Client: The target is the bacterial Co2+/Mg2+ efflux protein ApaG: MSVKNNNISIKVISHFVKSRSSPENSIFLFSYDVKIKNNGDSEVQLLSRYWHIQDGDGNVEEVRGPGVIGLQPLIKPRMTFEYSSFCPLKTPLGIMSGSYQMKLKSEETFDAPIPAFSLHATEHID

The starting binder is a nanobody: QVQLQESGGGLVQPGGSLRLSCAASGTDSGFDMMGWYRQAPGKERELVASISFGDKENYAESVEGRFTISRDNVKNTLYLQMNSLKPEDTAMYYCRDRFSDSWGQGTQVTVSS

Here is the predicted structure of the unmutated complex.
Amino acid sequence: MSVKNNNISIKVISHFVKSRSSPENSIFLFSYDVKIKNNGDSEVQLLSRYWHIQDGDGNVEEVRGPGVIGLQPLIKPRMTFEYSSFCPLKTPLGIMSGSYQMKLKSEETFDAPIPAFSLHATEHID
Amino acid sequence: QVQLQESGGGLVQPGGSLRLSCAASGTDSGFDMMGWYRQAPGKERELVASISFGDKENYAESVEGRFTISRDNVKNTLYLQMNSLKPEDTAMYYCRDRFSDSWGQGTQVTVSS
């Protein structure tokens, strides 16, 4: 039986981390805050992440790995899991997008897409 | 360069408590993204708790509700309050600055009946 798995909402907000950046050396550090809400009726487990990272020069890096921040959280129905991480770029602008691989209690897996968001190295945050 | 030194480990009975400290010296640039990790004999190092920008805290499921991470930015010290300790919490505990990937030398926690 196929279970609809569109019930995952993902929100990401990024920030430029000026104190850890060195523009004169082409080091622009961003943090990003992720909120993953399970709007469904069954728990899911976050197994792995995929990130597509494009900098201001058009260079692309892809990152794949188990979990997030060293965790594979179980997200109960109607609950939100939140975490933060960081992304260094060589340019003051970039775009991130990706997906999380989720596992249902049935052991079926699906990808929850991460909407694209911008990274901006500005003196004004937001 | 950041130097990290853990303290506060020891031998404790099940159900007991310990408070670990991690003193940072040198450049203070790494205190925004800190974590406590542990390694039991024969196992890989694993995350216990992290603290990030805006004081966002994350915990491994095995310790959630029992451990609390905190920091004192005036003293440049990271803490881990460990309550309701269990034998499976026995490990060497390390603090880490995630930005610089700097680690302390560790402090041993042993929980035995």

Where is the site?

Consultant: It spans target strand residues L29, S31, D33 and F81 through F86, plus loop residues V17, R20 and I69 through L71. Every structure and binding outcome here is computed, not measured. Numbering is sequential along each chain. Mutated residues are the binder's, and their contacts are the target's.

Client: What about G54->S and K56->I in CDR2? G54 has no steady partner, and K56 forms a salt bridge with E82.

Consultant: The variant is predicted to bind better and becomes the best design so far. S54 hydrogen-bonds to D33, while I56 rests against D33, E82 and Y83. Together these may outweigh the lost salt bridge.

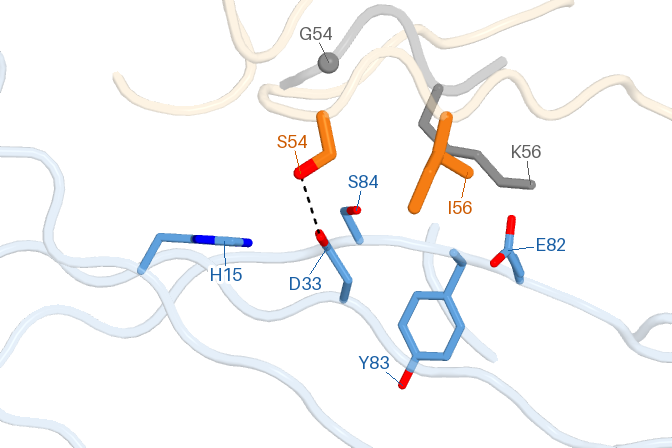
K56->I and G54->S near D33, E82 and Y83, with old side chains gray, new ones orange and target residues blue. Dashes in these pictures mark polar contacts in a single prediction; only those that persist from model to model count as bonds in the text.

Client: From there, S52->Y and N58->L in CDR2, with F99->V in CDR3? S52 hydrogen-bonds to S84. N58 touches I69 and Y83 and bonds to E82's backbone. F99 lies against R20, L29 and F86.

Consultant: Predicted affinity is far lower. No reliable pose emerges, though crowding at 52 and lost contacts at 58 and 99 are plausible causes.

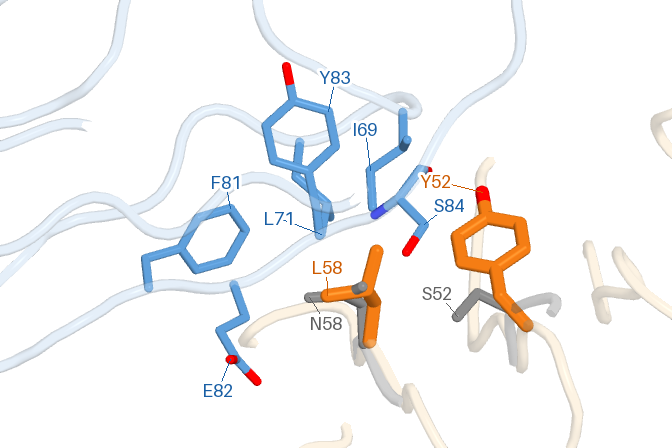
N58->L and S52->Y laid onto the earlier pose, near I69, E82 and S84.

Client: And N58->S with CDR3's R98->V? They bond to the backbones of E82 and S84, respectively.

Consultant: That is predicted to weaken binding greatly. S58 keeps its bond but loses I69 and Y83, and V98 finds no steady partner. The shorter side chains probably leave gaps.

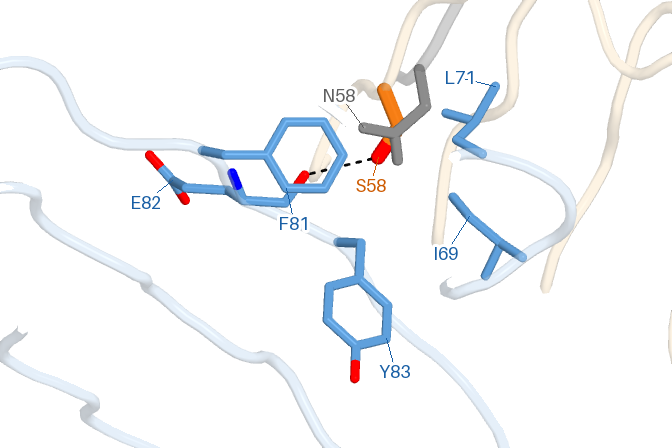
N58->S near I69, E82 and Y83.

Client: G30->Y in CDR1, with F99->Q? G30 makes a backbone hydrogen bond with R20, which F99 also touches.

Consultant: The pair is predicted to bind much worse, with an uncertain pose. Polar glutamine may suit L29 and F86 poorly, or tyrosine may not fit.

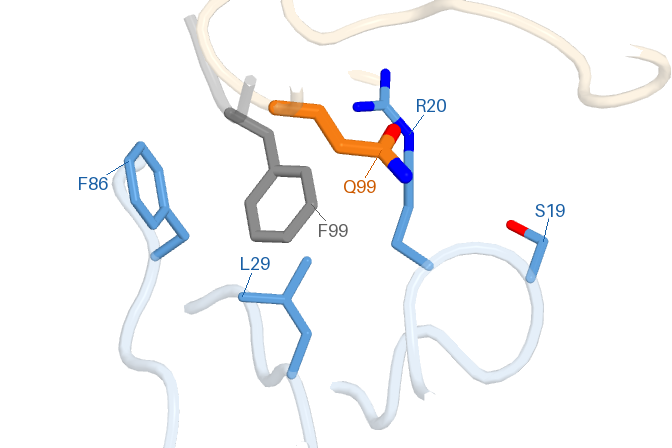
F99->Q laid onto the earlier pose, near R20, L29 and F86.

Client: G30->S, S52->G and R98->E? The first bonds to R20, the others to S84.

Consultant: Predicted affinity is about the same, so the mutations are not kept. The new residues make only faint contacts, but binder D32 gains a bond to target S19 and binder F53 reaches target S31, perhaps compensating.

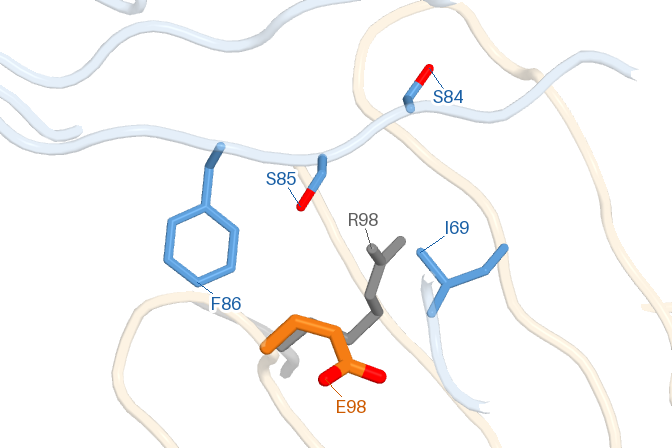
R98->E near S84, S85 and F86.

Client: F53->I in CDR2 and D97->Q in CDR3? F53 touches H15, and D97 forms a salt bridge with R20.

Consultant: Binding is predicted to be far weaker, and the placement is unreliable. Losing the charge opposite R20 could matter, as could isoleucine's shape.

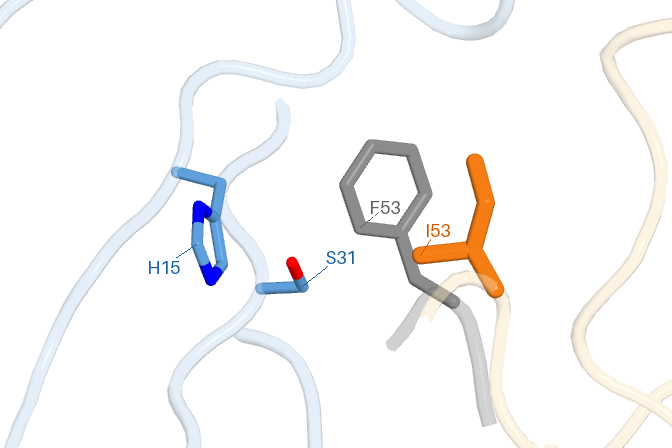
F53->I laid onto the earlier pose, near H15 and S31.

Client: G30->S and M33->F in CDR1, with F99->L? G30 bonds to R20, M33 touches S85 and F86, and F99 meets R20, L29 and F86.

Consultant: This variant is predicted to bind better and is now the best design so far. F33 covers S31 and S84 through F86, L99 keeps the same partners, and S30 grazes S19 and R20. Binder R98 switches its bond to target S85. The ring's broader coverage may help, though no mutation is tested alone.

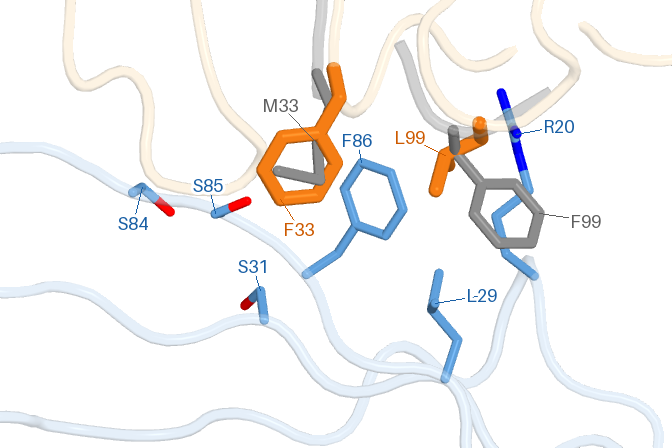
M33->F and F99->L near L29, S31 and F86.

Client: On that design, F53->M and Y59->G in CDR2, with L99->A? F53 contacts H15, V17 and S31, Y59 brushes L71, and L99 meets R20, L29 and F86.

Consultant: Predicted affinity falls sharply, with no dependable pose. All three side chains shrink, which may remove too much packing.

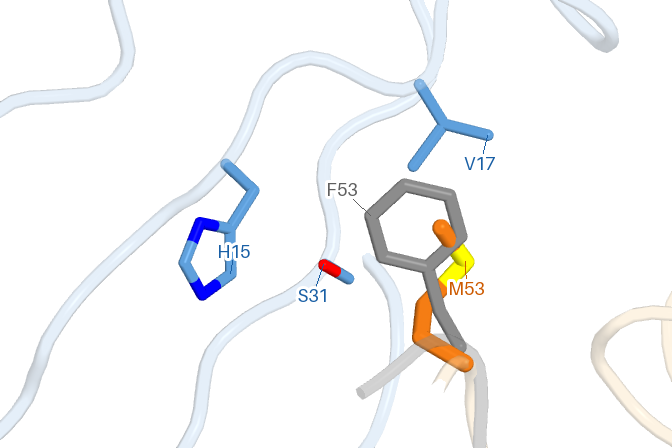
F53->M laid onto the earlier pose, near H15, V17 and S31.

Client: R98->T and L99->R? R98 bonds to S85, and both touch F86.

Consultant: They are predicted to weaken binding severely. The pose is unresolved, but arginine at 99 would put positive charge beside target R20 and a hydrophobic patch.

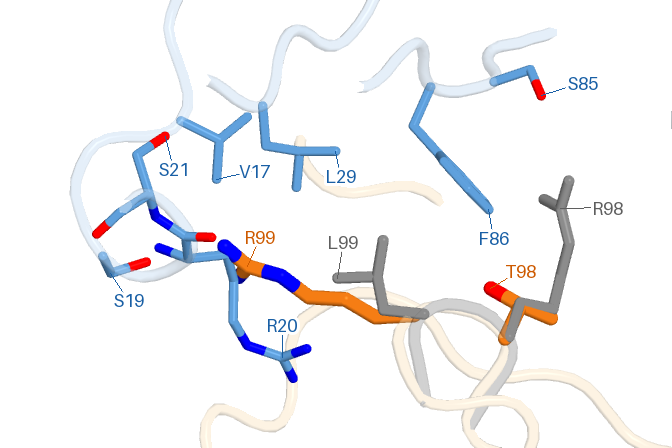
L99->R and R98->T laid onto the earlier pose, near R20, L29 and F86.

Client: F33->I, Y59->I and L99->A? F33 spans S31 and S84 through F86, Y59 skims L71, and L99 adjoins L29 and F86.

Consultant: The variant is predicted to bind far worse and has no clear placement. Trimming both 33 and 99 probably uncovers target F86.

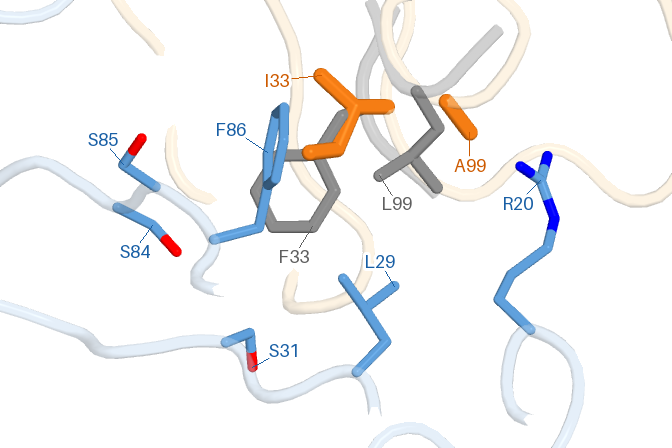
F33->I and L99->A laid onto the earlier pose, near L29, S85 and F86.

Client: S30->D, F53->M and N58->R? S30 grazes S19 and R20, F53 touches H15, V17 and S31, and N58 bonds to E82's backbone beside I69 and Y83.

Consultant: Predicted affinity is much lower. Without a trustworthy pose, contacts cannot explain why.

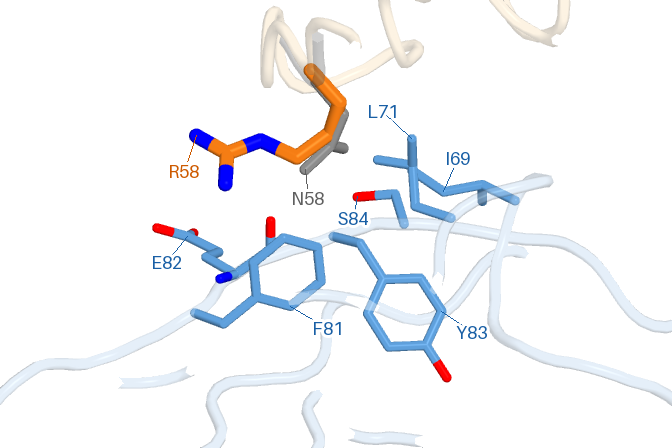
N58->R near I69, E82 and Y83.

Client: CDR1's D32->N, with I56->K? D32 forms a salt bridge with R20, and I56 touches D33 and E82 through S84.

Consultant: This is predicted to bind much worse. N32 only skims V17, S19 and R20, and K56 touches just E82. Losing both the charge pair and isoleucine's packing is the likely cost.

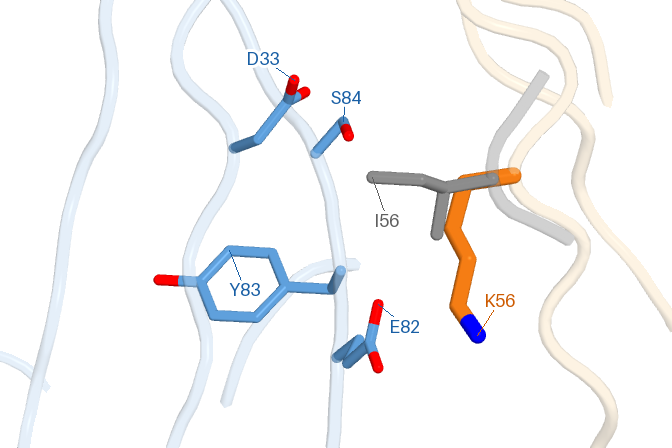
I56->K near D33, E82 and Y83.

Client: CDR1's D28->G, with F53->L? D28 brushes R20, and F53 contacts H15, V17 and S31.

Consultant: Predicted affinity is higher, making this the best design so far. G28 still brushes R20, L53 keeps only V17, and binder S52 bonds to target S84, a link lost earlier. The loop may settle better, but the contacts don't clearly explain the gain.

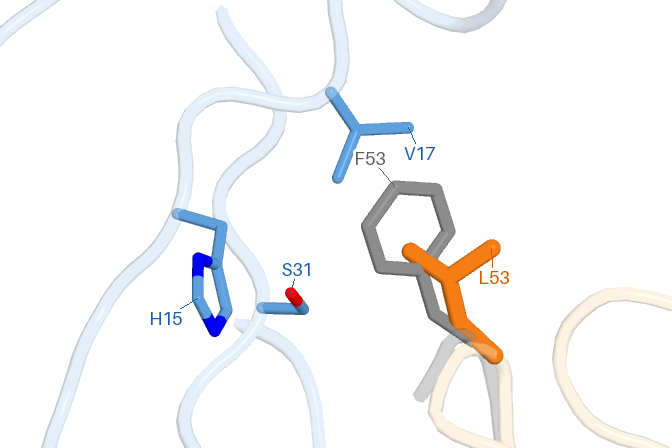
F53->L near H15, V17 and S31.

Client: From that design, L53->R and I56->S? L53 touches V17, and I56 touches D33, E82 and Y83.

Consultant: The variant is predicted to bind worse. R53 still meets V17, but S56 hardly reaches the strand, suggesting serine is too small.

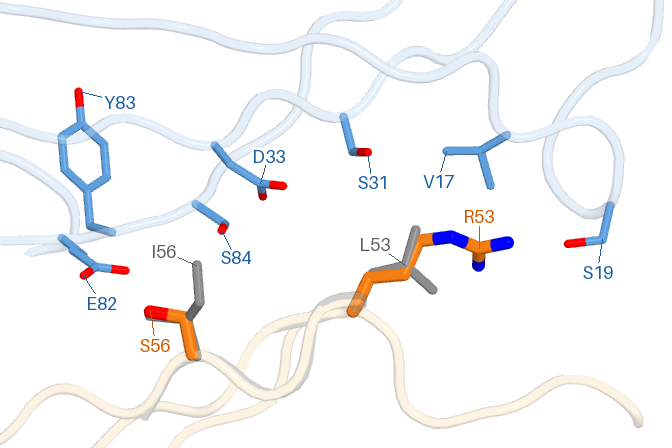
I56->S and L53->R near V17, E82 and Y83.

Client: G28->V and N58->I? G28 skims R20, while N58 touches I69 and bonds to E82's backbone.

Consultant: Binding is predicted to weaken greatly. I58 contacts I69, F81 and Y83, but its side chain cannot hydrogen-bond. V28 has no steady partner, and binder L53 loses target V17. Extra hydrophobic contact apparently cannot offset these losses.

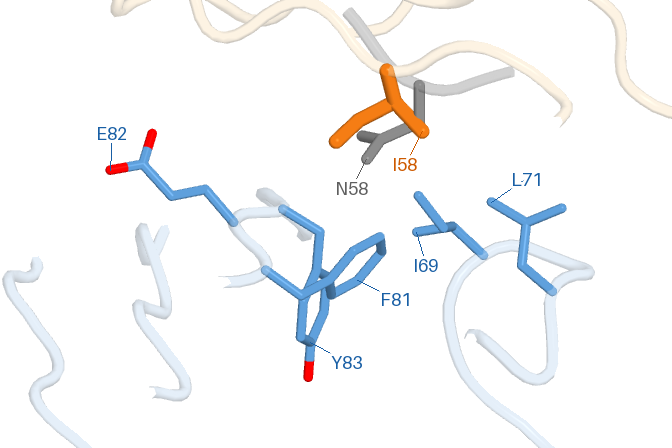
N58->I near I69, F81 and E82.

Client: G28->Y, D32->Q and R98->L? G28 grazes R20, D32 pairs with its charge, and R98 bonds to S85 and touches F86.

Consultant: Predicted affinity is far lower. Y28 and L98 make only glancing contacts. Q32 hydrogen-bonds to S19 and R20, probably a poor substitute for the salt bridge.

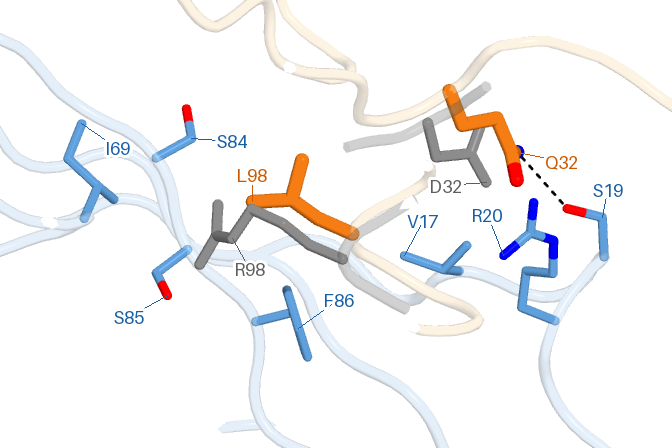
D32->Q and R98->L near R20, S85 and F86.

Client: S54->T and R98->W? They bond to D33 and S85, respectively.

Consultant: These are predicted to weaken binding. T54 keeps its bond and adds packing, while W98 lies against I69 and F86. Losing the S85 bond may contribute.

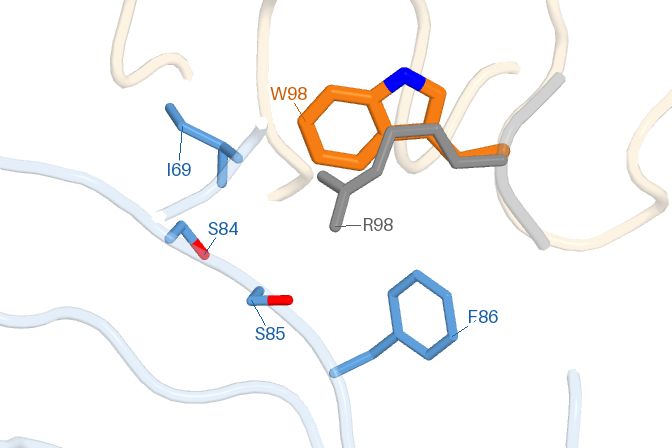
R98->W near I69, S85 and F86.

Client: S52->P and L99->F? S52 bonds to S84, and L99 meets R20, L29 and F86.

Consultant: The variant is predicted to bind far worse. F99 keeps those partners, P52 touches S84 without bonding, and binder F33 loses target S84. Since earlier designs accommodate F99, proline distorting CDR2 is a plausible cause.

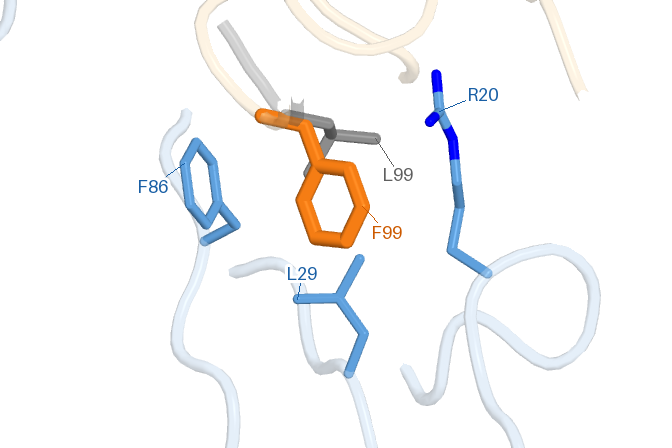
L99->F near R20, L29 and F86.

Client: Which design is best overall?

Consultant: The one carrying D28->G, G30->S, M33->F, F53->L, G54->S, K56->I and F99->L. It is predicted to bind far better than the start, with a confidently modelled interface.

Its sequence is: QVQLQESGGGLVQPGGSLRLSCAASGTGSSFDFMGWYRQAPGKERELVASISLSDIENYAESVEGRFTISRDNVKNTLYLQMNSLKPEDTAMYYCRDRLSDSWGQGTQVTVSS

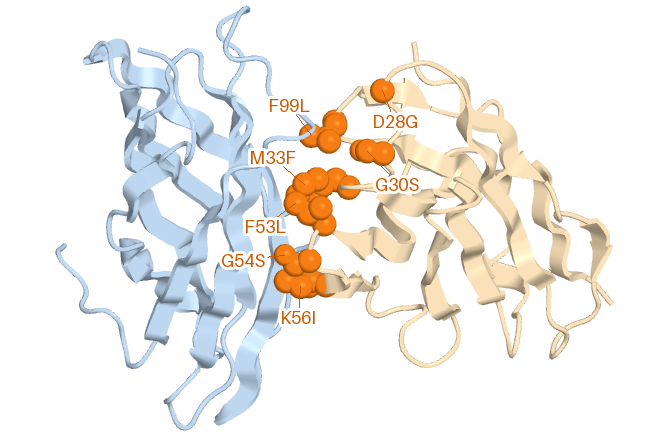
The final complex, with the target pale blue, the binder pale orange and changed side chains as orange spheres.

Client: What does this target want from a binder?

Consultant: The predictions favor hydrophobic packing flanked by polar anchors. For packing, that means binder F33 over target S84 through F86, L99 against L29 and F86, L53 against V17, I56 against Y83 and framework L47 against L71.

For anchors, they favor binder D32's negative charge and S30's hydrogen bond at target R20. Small serines at binder 52 and 54 bond to target S84 and D33, binder N58 to target E82's backbone, and binder R98 to target S85.

They disfavor neutralizing binder 32, replacing N58, putting tyrosine or proline at 52, lysine or serine at 56, and small or polar side chains at 99. Because mutations come in groups, each preference remains an inference.